Q: The target is a Small nuclear ribonucleoprotein Prp3 C-terminal domain-containing protein from Gloeophyllaceae.

Target sequence: MPPADLRAVLFFHHISNRAKIRSLHQLTVEHSLRGYLKLGKPAVLVCQGEESDVDEYLKKVKSMRWQQARVEVKDHVASDAAAHIPANLRGLEEVATLSELTQRLRLLGSDWERWFKRGMGFGPR

Starting minibinder: MARSSKSLEELARRVIRLYREAAREGDEYALFAMIRHELRDLSEEELVEFFEIMRRRRGDGEAAKILDIFADYFEGAVEEARRRRRR

A model of the two together, with the target as the first chain:
Amino acid sequence: MPPADLRAVLFFHHISNRAKIRSLHQLTVEHSLRGYLKLGKPAVLVCQGEESDVDEYLKKVKSMRWQQARVEVKDHVASDAAAHIPANLRGLEEVATLSELTQRLRLLGSDWERWFKRGMGFGPR
Amino acid sequence: MARSSKSLEELARRVIRLYREAAREGDEYALFAMIRHELRDLSEEELVEFFEIMRRRRGDGEAAKILDIFADYFEGAVEEARRRRRR
């Protein structure tokens, strides 16, 4: 059986610099990851991929200069999870709001939504 | 390392300002994320005092809304502070 994917949520104080945005997109593709990115203040990135790719990606992203950046949660996607971020979504898809990001994760399944909300410290709503 | 009550009052004002700004944008989850970020380094005792400051300001309306958003977080912080006092 293939090893389970790793998934992670990154929080950034803000992202508005075009060169950094291009770097995030390129790094995500280079590591064969898929995910979502909400820009602005705050910025949040959700990604998924093979464990070594995600770990290398996170190391490279954290080495960039940010006012504040942190990994809120990182764990393996359960082997019995109903869905993964779509395979046809390569790299990052930008979303306008965290509400939209949460909705995209809800469409993947309640496990993804609960995981994201737990990582971000959101309460039930 | 306890923050002064004056410093926590300033934080409360900043959090209310963040709420007003974010409400205009209509992204409640972004608001929650930024407010949680602002509070992340407070000790449990400082969180309890911060939320008491917010309760005293609840006639403001925005303070009441912020307290509602953070209900579970606040309850967890108080419970943890009570556990620490029993040790």
């Amino acid at each position: 059986m293939p090893p389970a994917d790793l998934r992670a949520v990154l929080f950034f104080h803000h992202i508005s610099n075009r060169a950094k945005i291009r770097s995030l997109h390129q790094l995500t593709v280079e590591h064969s990851l898929r995910g979502y990115l909400k820009l602005g203040k705050p910025a949040v990135l959700v990604c998924q991929g093979e464990e070594s790719d995600v770990d290398e990606y996170l190391k490279k992203v954290k080495s960039m200069r940010w006012q504040q950046a942190r990994v809120e949660v990182k764990d393996h996607v359960a082997s019995d999870a109903a869905a993964h971020i779509p395979a046809n979504l390569r790299g990052l898809e930008e979303v306008a709001t965290l509400s939209e990001l949460t909705q995209r994760l809800r469409l993947l399944g309640s496990d993804w939504e609960r995981w994201f909300k737990r990582g971000m410290g959101f309460g039930p709503r | 390392m306890a923050r002064s009550s004056k410093s926590l009052e300033e934080l409360a004002r900043r959090v209310i300002r963040l709420y007003r700004e974010a409400a205009r944008e209509g992204d409640e989850y972004a608001l929650f994320a930024m407010i949680r970020h602002e509070l992340r380094d407070l000790s449990e005792e400082e969180l309890v005092e911060f939320f008491e400051i917010m309760r005293r300001r609840r006639g403001d309306g925005e303070a009441a809304k912020i307290l509602d958003i953070f209900a579970d977080y606040f309850e967890g912080a108080v419970e943890e502070a009570r556990r620490r006092r029993r040790r």

The structures are predictions, and every binding outcome is computed from them rather than measured.

What does the replacement R36V do in the binder's second helix?

A: The variant is predicted to bind more weakly. In the parent, R36 lies against the target's M120 and G121 and hydrogen-bonds to the M120 backbone. Valine's short side chain cannot donate that bond, a likely cost, though the variant has no reliable placement on the target.

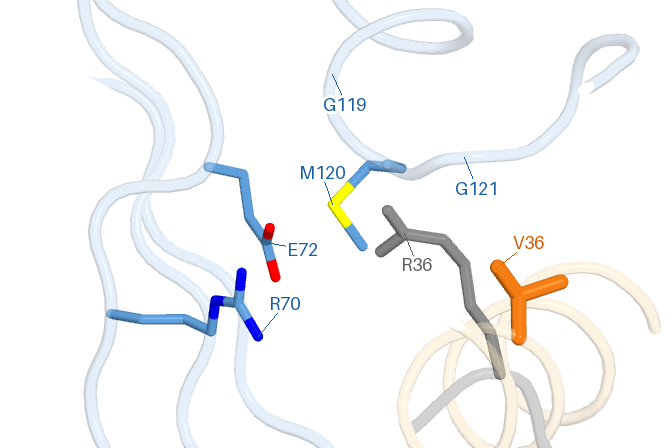
R36V near the target's M120 and G121, with the old side chain gray, the new one orange and target residues blue. Here and below, any dashes link polar atoms that lie close in one sampled model; the text counts only contacts that most of the models share.

Q: What about D27N, in the loop before that helix, together with R40Y?

A: Predicted affinity decreases. The parent's D27 hydrogen-bonds to the target's S99 and to the backbone of L98 and S99, an arrangement that asparagine may suit less well. R40Y removes a positive charge near the target's R70 but adds a ring. The variant's position is uncertain, and neither replacement can be singled out.

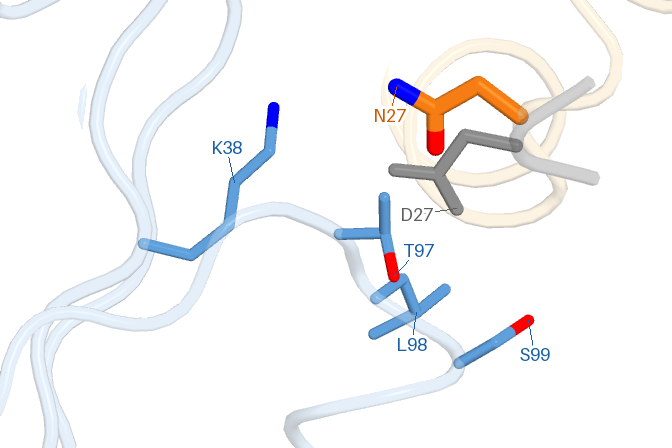
D27N with the target's T97, L98 and S99.

Q: And D27H with Y29F?

A: This pair also scores below the parent, with no dependable model of the complex. Histidine replaces the compact, charged acceptor at 27. Phenylalanine keeps the ring that rests against the target's L98, S99, K117 and F122, but lacks the hydroxyl. Either loss could matter.

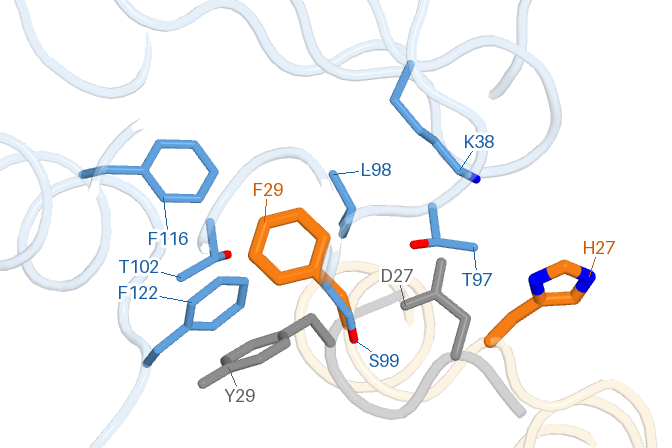
Y29F and D27H, laid onto the parent's pose, near the target's L98, S99 and F122.

Q: How does R36E fare?

A: The modelled interaction gets weaker, and the binder's placement is again unclear. Like valine, glutamate cannot donate a hydrogen bond to the target's backbone at M120. Both results suggest that a long donor suits this position.

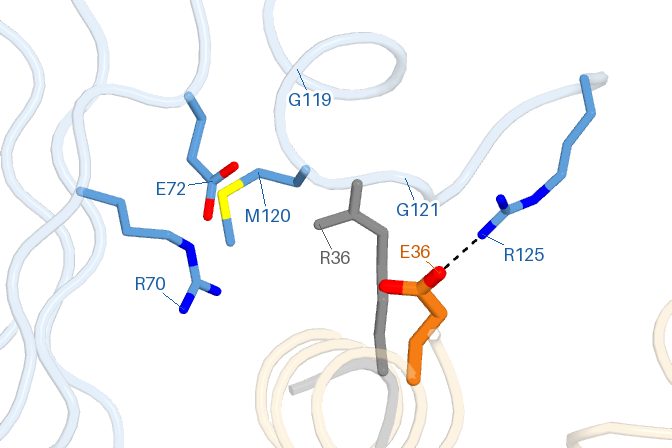
R36E near the target's R70, M120 and G121.

Q: What happens with H37N, one residue along?

A: It is predicted to bind more tightly and becomes the parent. Histidine touches the target's F11 and Q68 and hydrogen-bonds to R70. Asparagine keeps the F11 contact and bonds to both Q68 and R70, while the binder's R40 settles against R70. A small amide that can both donate and accept seems to fit this polar patch.

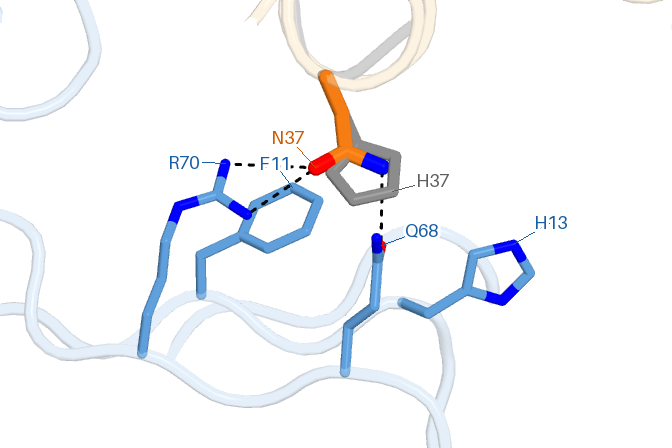
H37N with the target's F11, Q68 and R70.

Q: What does A30L do, early in helix 2?

A: Predicted affinity decreases sharply. A30 nestles against the target's P42 and L98, where there is probably no room for leucine. Crowding is only an inference, since the variant cannot be placed with confidence.

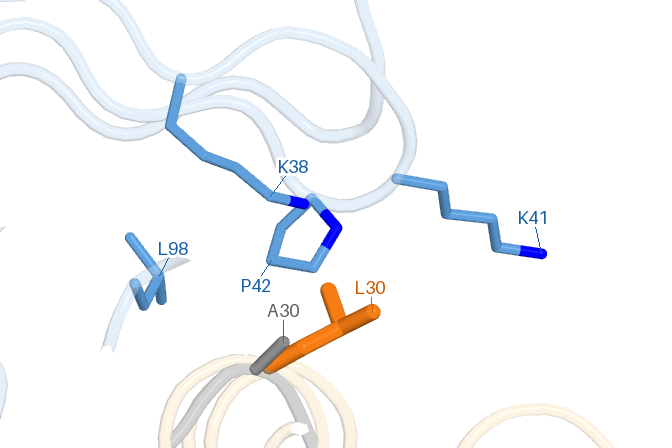
A30L, laid onto the parent's pose, near the target's P42 and L98.

Q: Suppose N37H restores the histidine, alongside E75I in helix 5?

A: That variant scores below the parent. H37 retains asparagine's contacts, and position 75 stays clear of the target. The binder's M34 gains the target's F11, but A30 loses L98 and F32 loses G121. The ring may shift the helix, which fits the earlier preference for asparagine, though E75I could contribute.

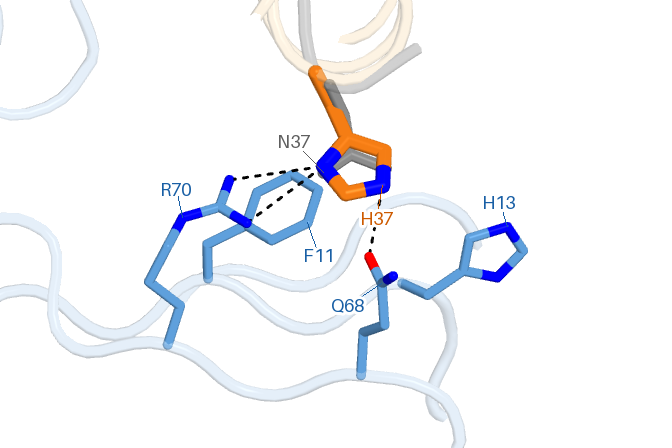
N37H with the target's F11, Q68 and R70.

Q: And F32N, A33G and N37H together?

A: The modelled interaction gets much weaker, leaving no trustworthy pose. F32N removes a ring that lies on the target's G121 and F122. A33G removes a methyl group that grazes F11, P42, L98, M120 and F122, and glycine tends to loosen helices. With asparagine also gone from 37, the causes cannot be separated.

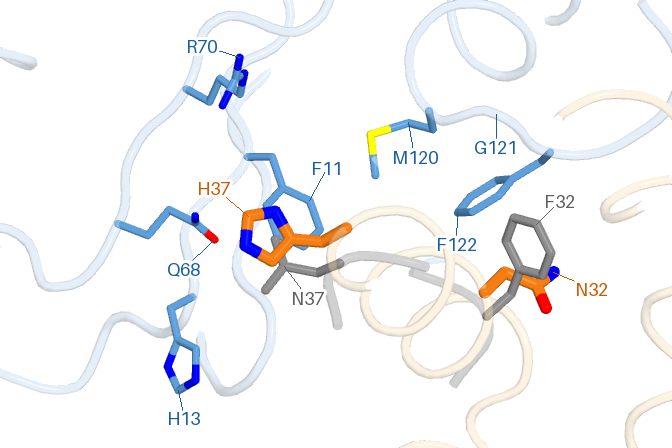
N37H and F32N near the target's Q68, R70, G121 and F122.

Q: What about N37F alone?

A: It is predicted to bind far more weakly. Although the target's F11 is close, phenylalanine cannot make asparagine's hydrogen bonds to Q68 and R70. Lost bonds and added bulk probably explain the drop, but the variant's geometry is unresolved.

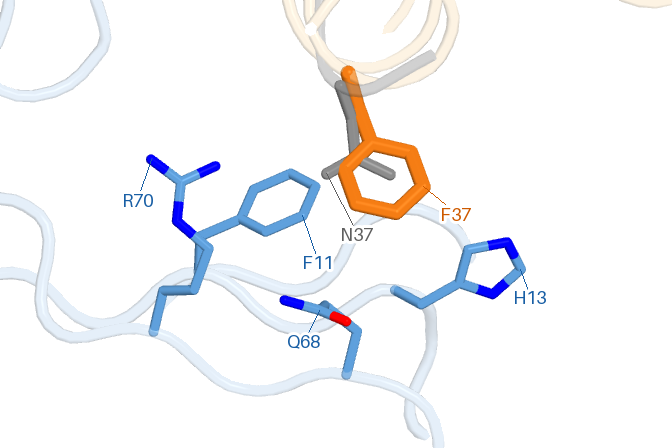
N37F with the target's F11, Q68 and R70.

Q: How does F32K fare with E44D in helix 3 and Y73D in a later loop?

A: Predicted affinity increases, and all three carry forward. K32 lets go of the target's G121 but still leans on F122. Positions 44 and 73, previously without steady contacts, now engage the target's C-terminal tail: D44 forms a salt bridge with R125, and D73 rests on G123 and hydrogen-bonds to its backbone. The binder's Y29 also gains a bond to K117, and R36 one to the G121 backbone. Holding the tail plausibly helps, but no single replacement can take the credit.

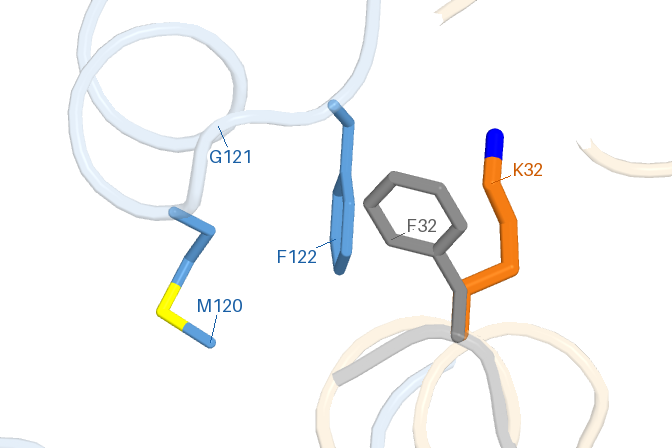
F32K with the target's M120, G121 and F122.

Q: What do E28Y, at the start of helix 2, and L42R, in the loop after it, do?

A: The variant scores below the new parent. E28 only brushes the target's S99, and neither new side chain makes a lasting contact. The binder's K32 gains a hydrogen bond to the F122 backbone, while D73 loses its bond to G123, so the effect may be indirect.

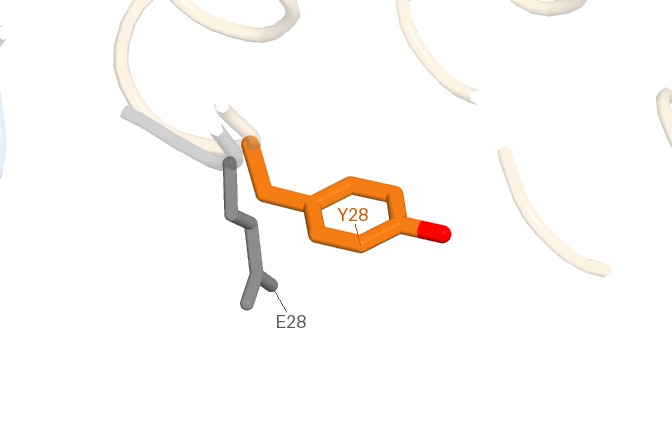
E28Y, with no target residue close enough to be drawn.

Q: And A30G?

A: Predicted affinity is about unchanged, so the parent keeps alanine. Glycine reduces the contact with the target's L98 to a graze. Meanwhile the binder's R36 gains a bond to the M120 backbone and D72 a salt bridge with R125, perhaps compensating. Position 30 tolerates shrinking much better than growing to leucine.

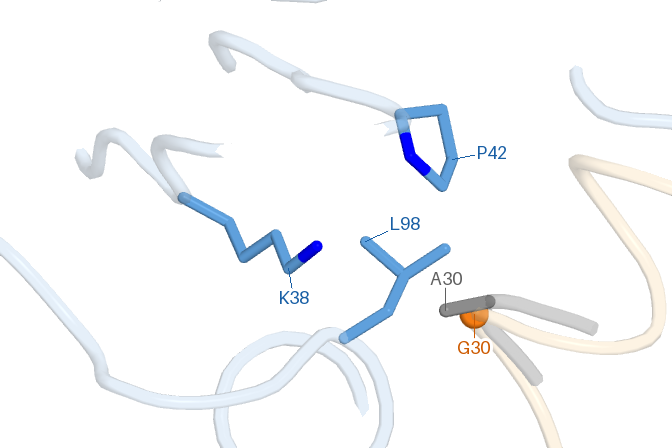
A30G near the target's K38, P42 and L98.

Q: What happens with N37Y plus L47Y in helix 3?

A: Predicted binding is much weaker, with no settled arrangement of the complex. Tyrosine at 37 is probably too long to reproduce asparagine's bonds to the target's Q68 and R70, echoing phenylalanine. L47 makes only glancing contact with R125, and its share of the loss is unknown.

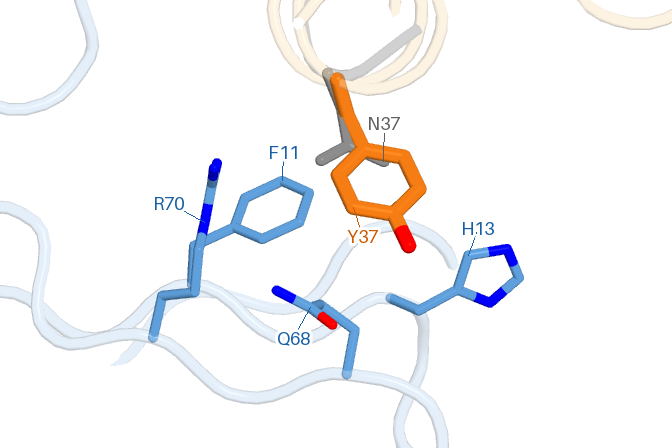
N37Y with the target's F11, Q68 and R70.

Q: What about E52I, further along helix 3?

A: The modelled interaction gets weaker. Neither side chain has a steady contact with the target, yet the binder's D73 loses its hydrogen bond to G123. The contacts do not explain how the change reaches that far.

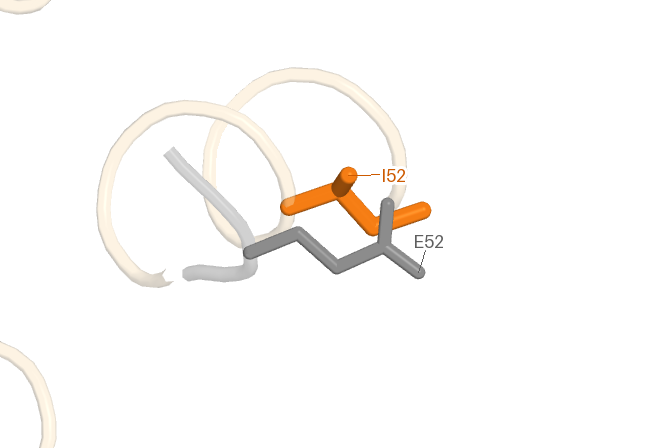
E52I, with no target residue near enough to show.

Q: And E25L in helix 1 with F74I in the later loop?

A: This variant is predicted to bind more weakly. Position 25 stays off the target, and isoleucine gives up F74's light touch on the target's R125. The binder's A30 gains P42, but R40 loses its packing with R70 and D73 its bond to G123. A disturbed loop around 73 is one possible cause.

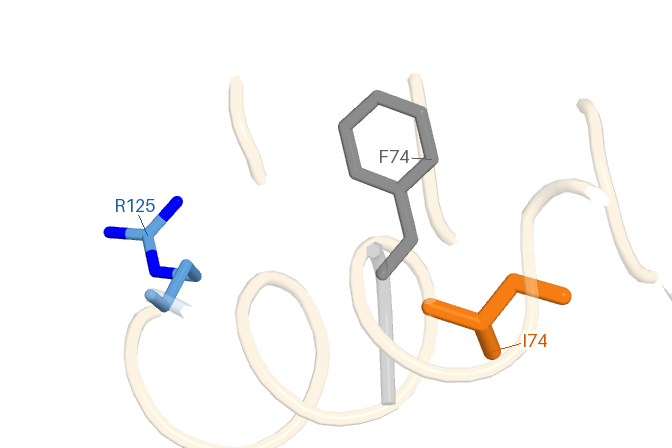
F74I near the target's R125.

Q: How does A30S fare?

A: It scores below the parent. Serine trades alanine's contact with the target's L98 for a hydrogen bond to K38. That bond apparently does not repay placing a hydroxyl in a tight, largely nonpolar spot.

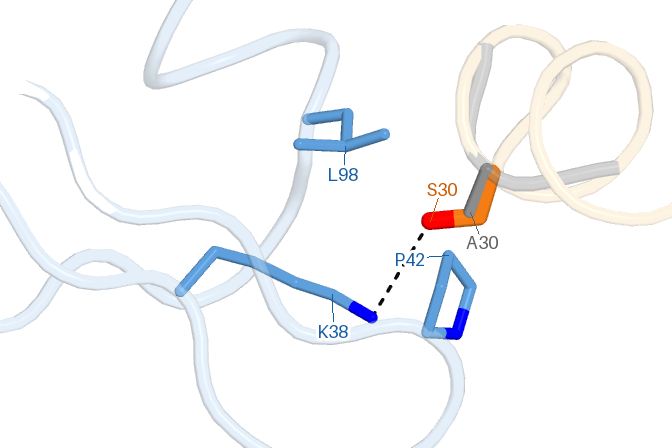
A30S with the target's K38, P42 and L98.

Q: What do L47F and D72F do together?

A: Predicted affinity decreases. In the parent, L47 skims the target's R125, and D72 skims G123 and P124. Neither phenylalanine keeps a steady contact, and the binder's D73 again loses its bond to G123. The pair seems to loosen the hold on the tail.

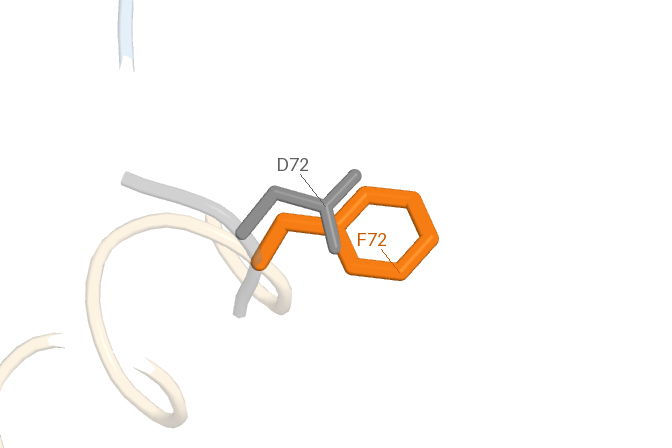
D72F, with no target residue within drawing range.

Q: And A22L in helix 1 with E75A?

A: The modelled interaction gets stronger, and both are kept. L22 just reaches the target's K41, while position 75 remains out of contact. The clearer gains lie elsewhere: the binder's E21 forms a salt bridge with K41, and M34 meets F11 and H13. Leucine may adjust how the first two helices sit, though its effect is not isolated from E75A.

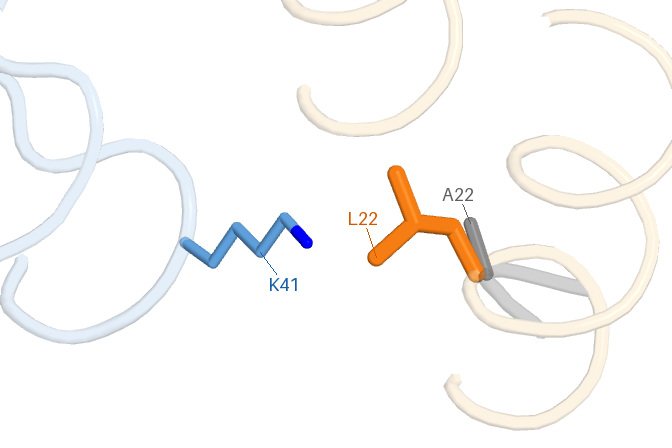
A22L near the target's K41.

Q: Which design comes out best overall?

A: That last variant, which is predicted to bind far more tightly than the start and has a confidently modelled interface. It carries A22L, F32K, H37N, E44D, Y73D and E75A.

Final sequence: MARSSKSLEELARRVIRLYRELAREGDEYALKAMIRNELRDLSDEELVEFFEIMRRRRGDGEAAKILDIFADDFAGAVEEARRRRRR

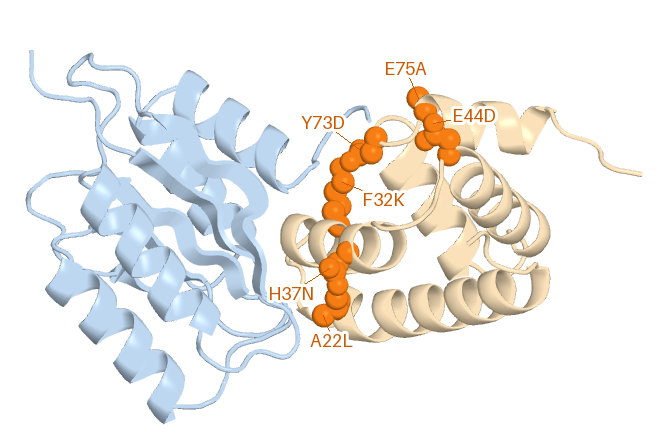
The final complex, with the target pale blue, the binder pale orange and side chains that differ from the start as orange spheres.

Q: What does this target want from a binder?

A: The predictions favor an interface carried by helix 2 and the loop before it. The binder's D27 hydrogen-bonds at the target's L98 and S99, and Y29 offers a ring to L98 and F122 and a hydrogen bond to K117, although both were only replaced in combinations. Position 30 needs to be tiny, alanine or glycine. K32 and A33 meet the target's F122, while M34's flexible, nonpolar chain covers F11, H13, K41 and P42. Position 36 favors arginine, which reaches the target's backbone around M120 and G121. The clearest single gain is asparagine at 37, bonding to Q68 and R70.

Around this core, the best model places acidic side chains beside basic or backbone partners: the binder's E21 at K41, D44 at R125 and D73 at G123. Its R40 pairs with the target's E72, and L47 and F74 flank R125.

The predictions argue against leucine or serine at 30, valine or glutamate at 36, and rings at 37, especially phenylalanine. Changes outside the interface also call for care, since every variant seen to lose D73's bond to the target's tail scores below its parent.